# Varying a minibinder against a Gilliamella immunity protein

The binder covers a mixed surface of loops, strands and a short helical stretch, where aromatic side chains lie among charged ones. This surface belongs to an Immunity MXAN-0049 protein domain-containing protein from Gilliamella.

Target sequence, possibly a single domain: MNEFEYYIIDRAGDKAYPLIGPQDDSFHTMMYPRTTTRIENPEMTNFKYCEPIPRKPVISDYFSEPESIVSKKIAEVLAPLDIKGIQLIPAEIETHTGDILEDYFYIHIYNYLKAVDREKSKCEADLYDPDSLAWIDRFELDRKVLEKIPLEERLVFKLIEFTTIHLYHKSVVDAIMAVNPQGVLFTKVEDWYF

Starting minibinder, 83 residues: SKEVEKLKKFLKEEADKFNYEEAVKKVKELIKKLAKEAKSFEDFKKMLLDVIDAERSEIAKFLFKSFNSFLRDVVKELRERDE

Predicted structure:
């Protein structure tokens, strides 16, 4: 297994897959994605479909904006892997018709790495925060950073430079894709562009 | 452009009076207007970078994180239009 083969998770590109966001009155659902540590005693997270609403929305195994909310089918793959730096928190999703989708899980990722190789990437620097990028057109991972971290400690992480990019090692990707999930796309880092 | 200036103004005002749902809805509306105004994806990117460079509040950064998938959909449509 190549220890440095990573993929970026995305919602599949079919417009039938709705966007979601935190429920209007659920402050903790809004704030958990900004929390950089494991959440103690997490509450049920509450999400809803957001505009634009598809004409015939598909109830899929993956919903995003940009956090990952996954079906029980995916969660049951992830839980036994005991992935460092993530936490599966129960989630409910309100559809455009008011129905509540149950047995979903918000994947809280609190593992962050400064892992972009800026010299080999096409990026726009943040004018004020040297640890951030204002934009990434395409990127390469910094092998020197990753090789200092045991594989089991970097299976899933967020980029410090651009926190809406969530990286999954091939071993985790293979496990998820083995159950034929609907609505999720994994793109190799070298093939990804904004 | 007028739409870029509207977005800058809105983000600055929301940093002082946070209302998450209204802010996200308004930001999405303004981004769609920028996309219609933009001559290409590169023009759109330039418009967004101008906003990012001008607005530095943690609230604005938080709001931009809240709609990344929407933004990716908009960019996809722009690329298809340009082809």
């Amino acid at each position: 297994m190549n220890e440095f083969e990573y993929y970026i998770i995305d919602r599949a590109g079919d417009k039938a897959y709705p966007l979601i966001g935190p429920q209007d009155d659920s402050f903790h659902t809004m704030m958990y994605p900004r929390t950089t540590t494991r959440i103690e005693n997490p509450e049920m997270t509450n999400f809803k479909y957001c505009e634009p609403i598809p004409r015939k929305p598909v109830i899929s195994d993956y919903f995003s904006e940009p956090e990952s909310i996954v079906s029980k089918k995916i969660a049951e793959v992830l839980a036994p892997l005991d992935i460092k730096g993530i936490q599966l928190i129960p989630a409910e999703i309100e559809t455009h018709t008011g129905d509540i989708l149950e047995d979903y899980f918000y994947i809280h990722i609190y593992n962050y790495l400064k892992a972009v190789d800026r010299e080999k990437s096409k990026c726009e620097a943040d004018l004020y925060d040297p640890d951030s990028l204002a934009w990434i057109d395409r990127f390469e991972l910094d092998r020197k950073v990753l090789e200092k971290i045991p594989l089991e400690e970097r299976l899933v992480f967020k980029l410090i430079e651009f926190t809406t990019i969530h990286l999954y090692h091939k071993s985790v990707v293979d496990a998820i894709m083995a159950v034929n999930p609907q609505g999720v796309l994994f793109t190799k880092v070298e093939d990804w562009y904004f | 452009s007028k739409e870029v200036e509207k977005l800058k103004k809105f983000l600055k005002e929301e940093a002082d009076k946070f209302n998450y749902e209204e802010a996200v809805k308004k930001v999405k509306e303004l981004i769609k207007k920028l996309a219609k105004e933009a001559k290409s994806f590169e023009d759109f990117k330039k418009m967004l970078l101008d906003v990012i460079d001008a607005e530095r509040s943690e609230i604005a950064k938080f709001l931009f994180k809240s709609f990344n998938s929407f933004l990716r959909d908009v960019v996809k449509e722009l690329r298809e239009r340009d082809e």

All structures and binding effects described here are computed, and none is measured. Each design is made from, and compared with, the best one so far, called the parent. Mutations are always in the binder.

## 1. S66A

Binder S66, in helix 4, only grazes target E65 and P66. Would you expect S66A to destabilise the complex?

No, predicted stability stays about the same. Alanine grazes the same pair, suggesting that the hydroxyl adds little. The parent is kept.

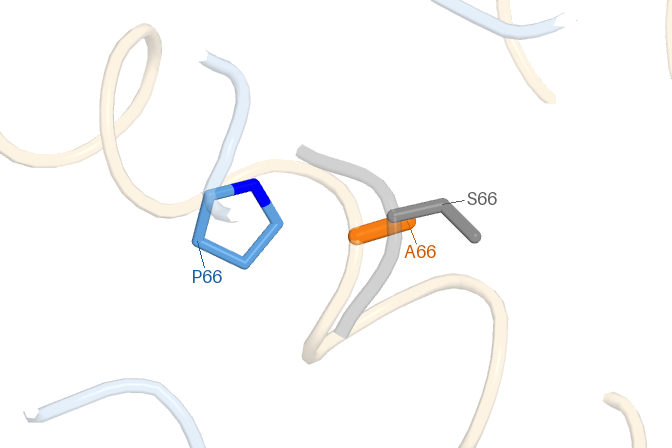
S66A beside target P66, with the old side chain gray, the new one orange and the target blue. These views use one predicted model apiece and draw its polar contacts as dashes; the text goes by what most predictions agree on, which may be fewer bonds.

## 2. L71Q, E77K and R79L

In helix 4, binder L71 rests on target F194, and binder E77 pairs with target K15. Binder R79 touches target Y193 and hydrogen-bonds to the F194 backbone. What do L71Q, E77K and R79L mean for target engagement?

Engagement is predicted to weaken, so the parent stays. No reliable pose emerges, but losing a nonpolar contact, reversing a charge and removing a hydrogen bond could each contribute.

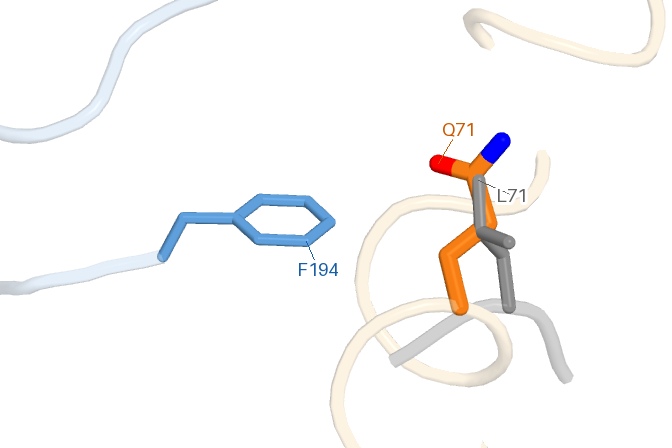
L71Q beside target F194.

## 3. F41N, F70Y and L71E

Binder F41, in helix 3, lies against target W135. In helix 4, F70 meets target L19, P52 and E65, while binder L71 meets target F194. What is the net effect of F41N, F70Y and L71E?

A large loss of binding is predicted, and the mutations are dropped. The pose is uncertain, though making the partners of two target aromatics polar is a plausible cause.

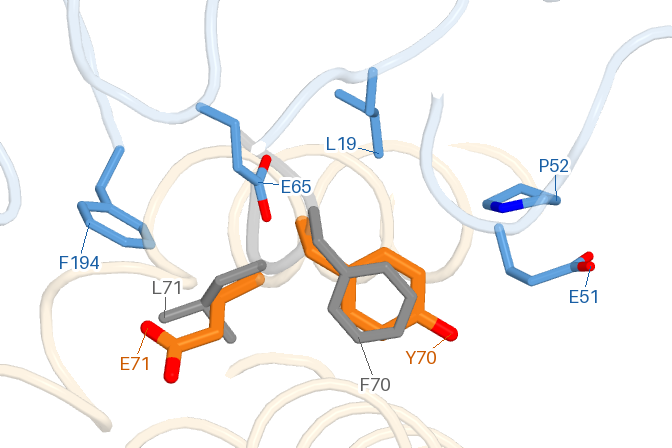
F70Y and L71E among target L19, P52, E65 and F194.

## 4. S66N and F70M

Binder S66 skims the surface, while binder F70 packs against target L19 and P52 and bonds through its backbone to target E65. Are S66N and F70M likely to hurt the interaction?

No, it is predicted to stay much the same, and the parent remains. Asparagine settles against target P66, while methionine finds no lasting contact. Either the ring is dispensable or gains elsewhere offset its loss.

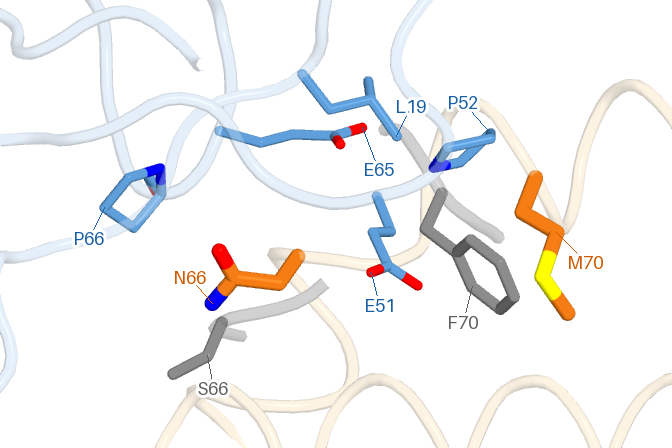
S66N and F70M near target L19, P52, E65 and P66.

## 5. K45R

Binder K45, in helix 3, lies on target W135 and forms salt bridges with target E124 and D137. Is binding enhanced by K45R?

Yes, predicted binding improves, and this becomes the parent. Arginine keeps the same partners, so its own contacts do not explain the gain. Elsewhere, binder R56 gains a salt bridge to target D126, and binder S69 a hydrogen bond to target S64.

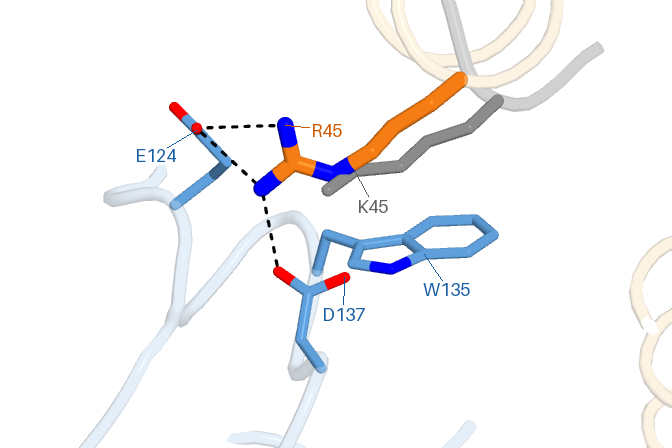
K45R beside target E124, W135 and D137.

## 6. F18L, F41Y and R45K

Binder loop residue F18 has no steady target partner. Binder F41 and R45 both touch target W135, the arginine also bridging target E124 and D137. Would you expect F18L, F41Y and R45K to destabilise the complex?

No, it is predicted to be far more stable, and all three carry forward. The tyrosine hydrogen-bonds to target W135 and D137, and the restored lysine keeps both salt bridges. A hydroxyl-bearing ring plausibly suits this partly polar patch, although no mutation's share is isolated.

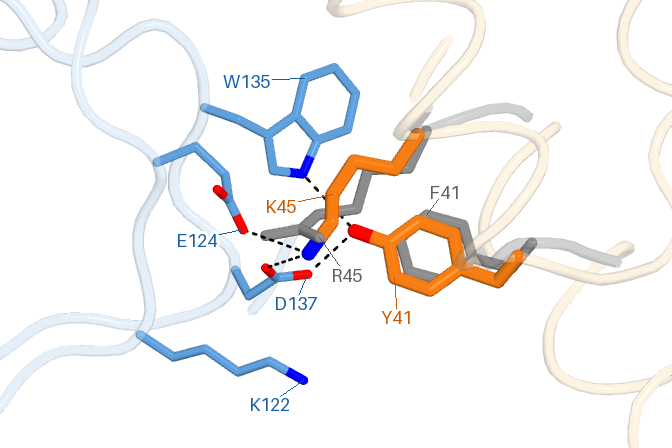
F41Y and R45K among target K122, E124, W135 and D137.

## 7. D53F and F62Y

Binder D53, in helix 3, touches target L127, and binder F62, in helix 4, touches target M30 and P66. How do D53F and F62Y affect engagement?

Little change is predicted, so neither is kept. The new phenylalanine spreads over target D126, L127 and A134, while the tyrosine keeps the old ring's partners. Covering more surface is apparently not enough.

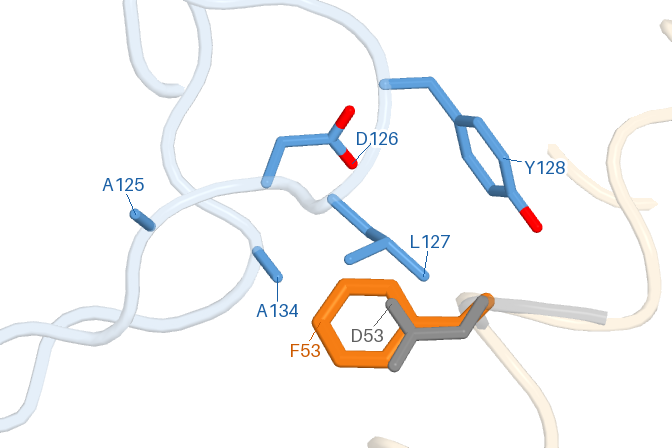
D53F against target D126, L127, Y128 and A134.

## 8. K25H, R56D and F62V

Binder K25, in helix 2, pairs with target E51. Binder loop residue R56 meets target D126 and Y128, and binder F62 meets target M30 and P66. What is the net effect of K25H, R56D and F62V?

Essentially none is predicted, and the parent stands. Histidine hydrogen-bonds to target E51, aspartate stays on Y128, and valine meets target R34. Both salt bridges go, perhaps offset by the new contacts.

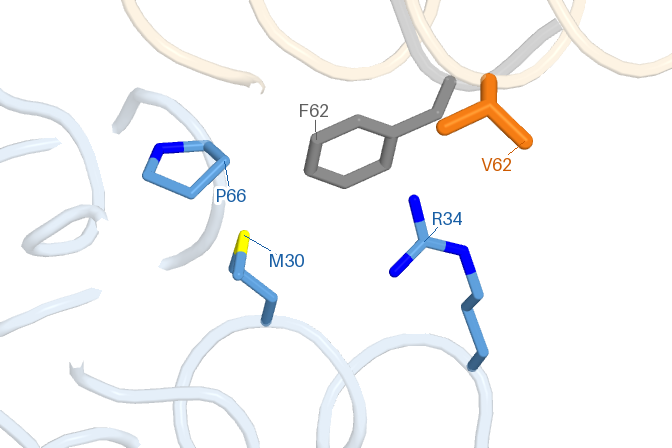
F62V near target M30, R34 and P66.

## 9. F62Y and F67V

In helix 4, binder F62 rests on target M30 and P66, while binder F67 hardly reaches target E65. Do F62Y and F67V enhance binding?

Yes, modelled binding improves, giving a new parent. The tyrosine adds packing against target F27 and a hydrogen bond to target E67, while valine stays marginal to the interface. F62Y brings no gain alongside D53F in design 7, so the smaller residue at 67 may help the helix settle, but neither mutation is tested alone.

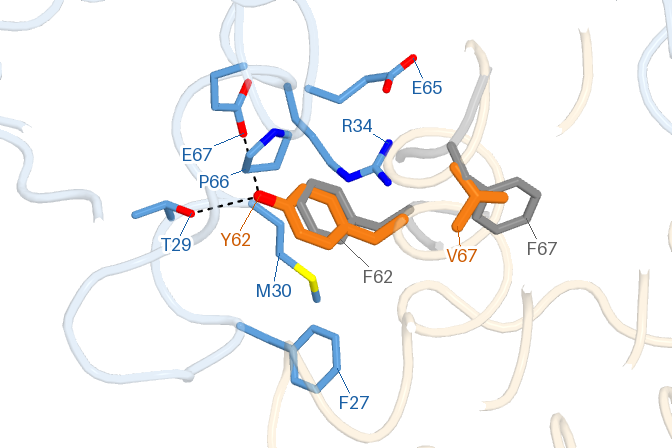
F62Y and F67V among target F27, M30, E65, P66 and E67.

## 10. V67K

Binder V67 only brushes target E65. Is V67K likely to hurt the interaction?

Yes, the predicted harm is large, and valine stays. Lysine reaches target I9, T164 and H166 and forms a salt bridge with target D10. However, the pose shifts, and binder Y20 loses contacts with target G21, D25 and F27. Accommodating the long, charged side chain seems to unseat another part of the interface.

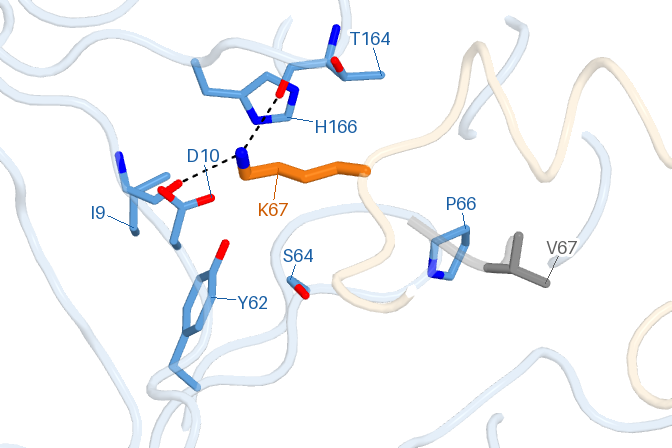
V67K near target I9, D10, T164 and H166, with the old binder laid onto the new pose.

## 11. Y20F, K25M and K45F

Binder Y20, in helix 2, nestles among target G21, P22, D25, F27 and P66. Binder K25 grazes target E51, and binder K45 bridges target E124 and D137 beside W135. Would you expect Y20F, K25M and K45F to destabilise the complex?

Yes, computed stability falls sharply, so the parent is retained. Binder F45 still touches target W135 but cannot form salt bridges. Binder F20 loses target D25, F27 and P66, and the methionine remains peripheral. The losses at 20 and 45 are both plausible causes.

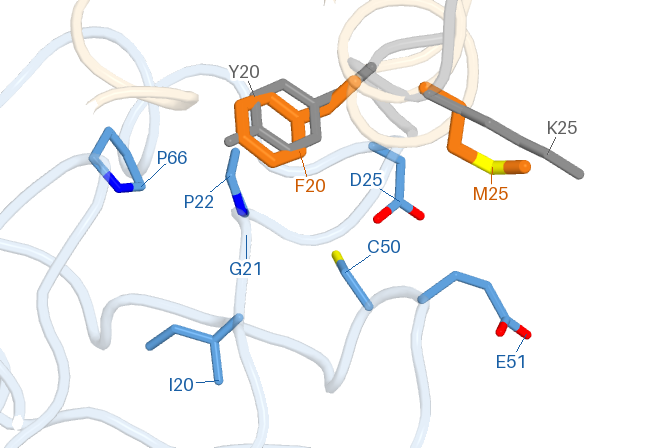
Y20F and K25M near target G21, P22, D25, C50 and E51.

## 12. V67R

The parent's V67 makes only glancing contact with target E65. What does V67R mean for engagement?

Weaker engagement is predicted, and valine again stays. Arginine forms a salt bridge with target E65, yet binder N19 and Y20 lose their hold on target D25. As with lysine, a long cation here appears to cost more elsewhere than it gains locally.

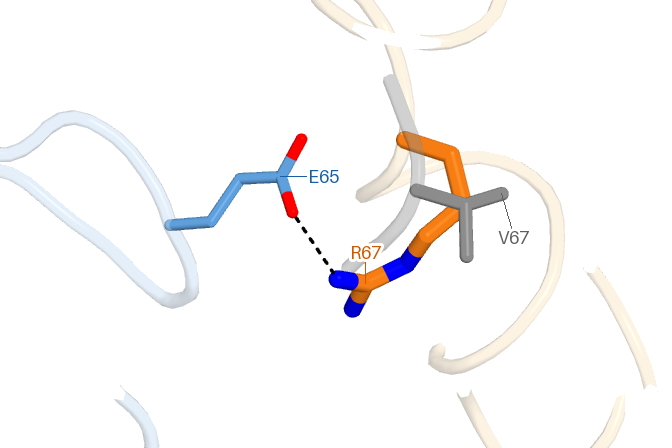
V67R beside target E65.

## 13. N19T, K32Q and D53F

Binder loop residue N19 touches target D25, binder K32 in helix 2 has no steady target contact, and binder D53 touches target L127. What is the net effect of N19T, K32Q and D53F?

Predicted binding is about level, so none is adopted. Threonine keeps the contact and glutamine makes none. Phenylalanine again adds target D126 and A134, suggesting that extra packing there earns little.

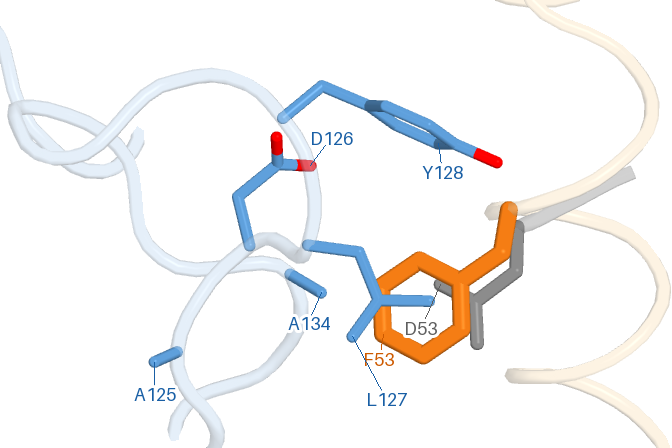
D53F beside target D126, L127, Y128 and A134.

## 14. D53H and R72K

Binder D53 rests on target L127. Binder R72, in helix 4, pairs with target D10 and contacts target W192, Y193 and F194. Are D53H and R72K likely to hurt?

No, the modelled interaction is much the same, and the parent holds. Histidine packs more broadly and hydrogen-bonds to the backbone of target L127, while lysine retains only target F194. The effects may cancel, or both may be small.

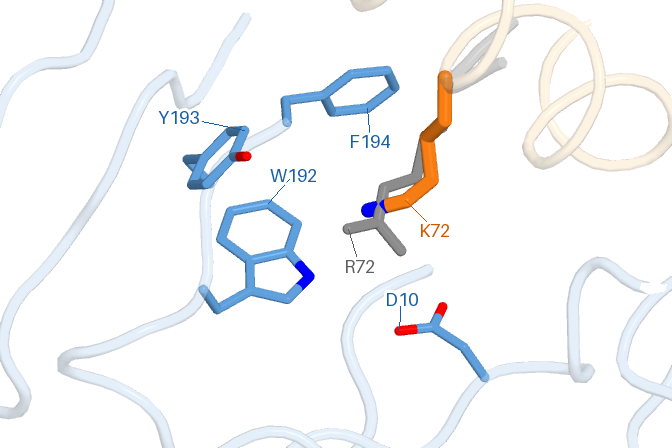
R72K among target D10, W192, Y193 and F194.

## 15. E58D

Binder E58, in helix 4, forms a salt bridge with target R34. Is binding enhanced by E58D?

No, predicted binding is essentially unaltered, and glutamate stays. Aspartate keeps the bridge, probably because the flexible arginine can reach either acid.

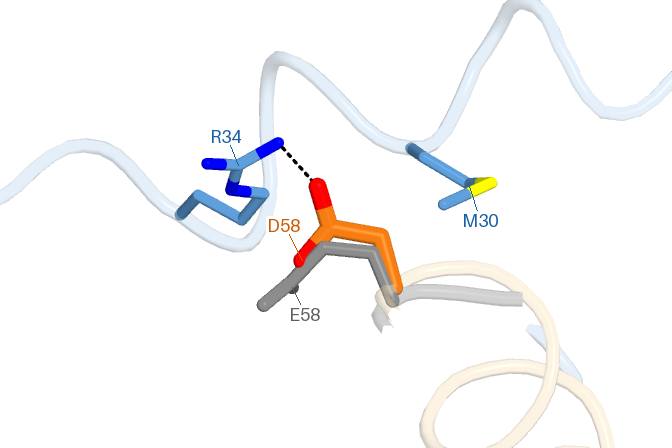
E58D near target M30 and R34.

## What does this target want from a binder?

Design 9 is the best overall and is predicted to bind far better than the start. It carries F18L, F41Y, F62Y and F67V.

Final sequence: SKEVEKLKKFLKEEADKLNYEEAVKKVKELIKKLAKEAKSYEDFKKMLLDVIDAERSEIAKYLFKSVNSFLRDVVKELRERDE

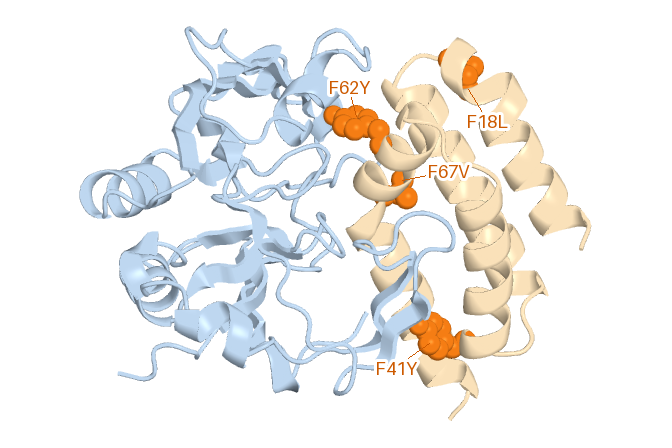
The final complex, with the target pale blue, the binder pale orange and side chains that differ from the start as orange spheres.

Around target W135, the predictions favor a tyrosine at binder position 41 for hydrogen bonding, lysine or arginine at 45 to meet target E124 and D137, and nonpolar packing from binder L48, L71 and V75. The last two also cover target F194, alongside binder R79. Around target F27 and P66, the favored design places binder Y20 and Y62, combining ring packing with hydrogen bonds. Much of this evidence comes from grouped mutations, so individual roles remain inferences.

Binder positions 53, 58 and 66 appear tolerant. The predictions favor keeping 67 nonpolar, as with valine, and avoiding lysine or arginine there. They also disfavor combinations that make 71 polar, or that strip both the hydroxyl from 20 and the charge from 45.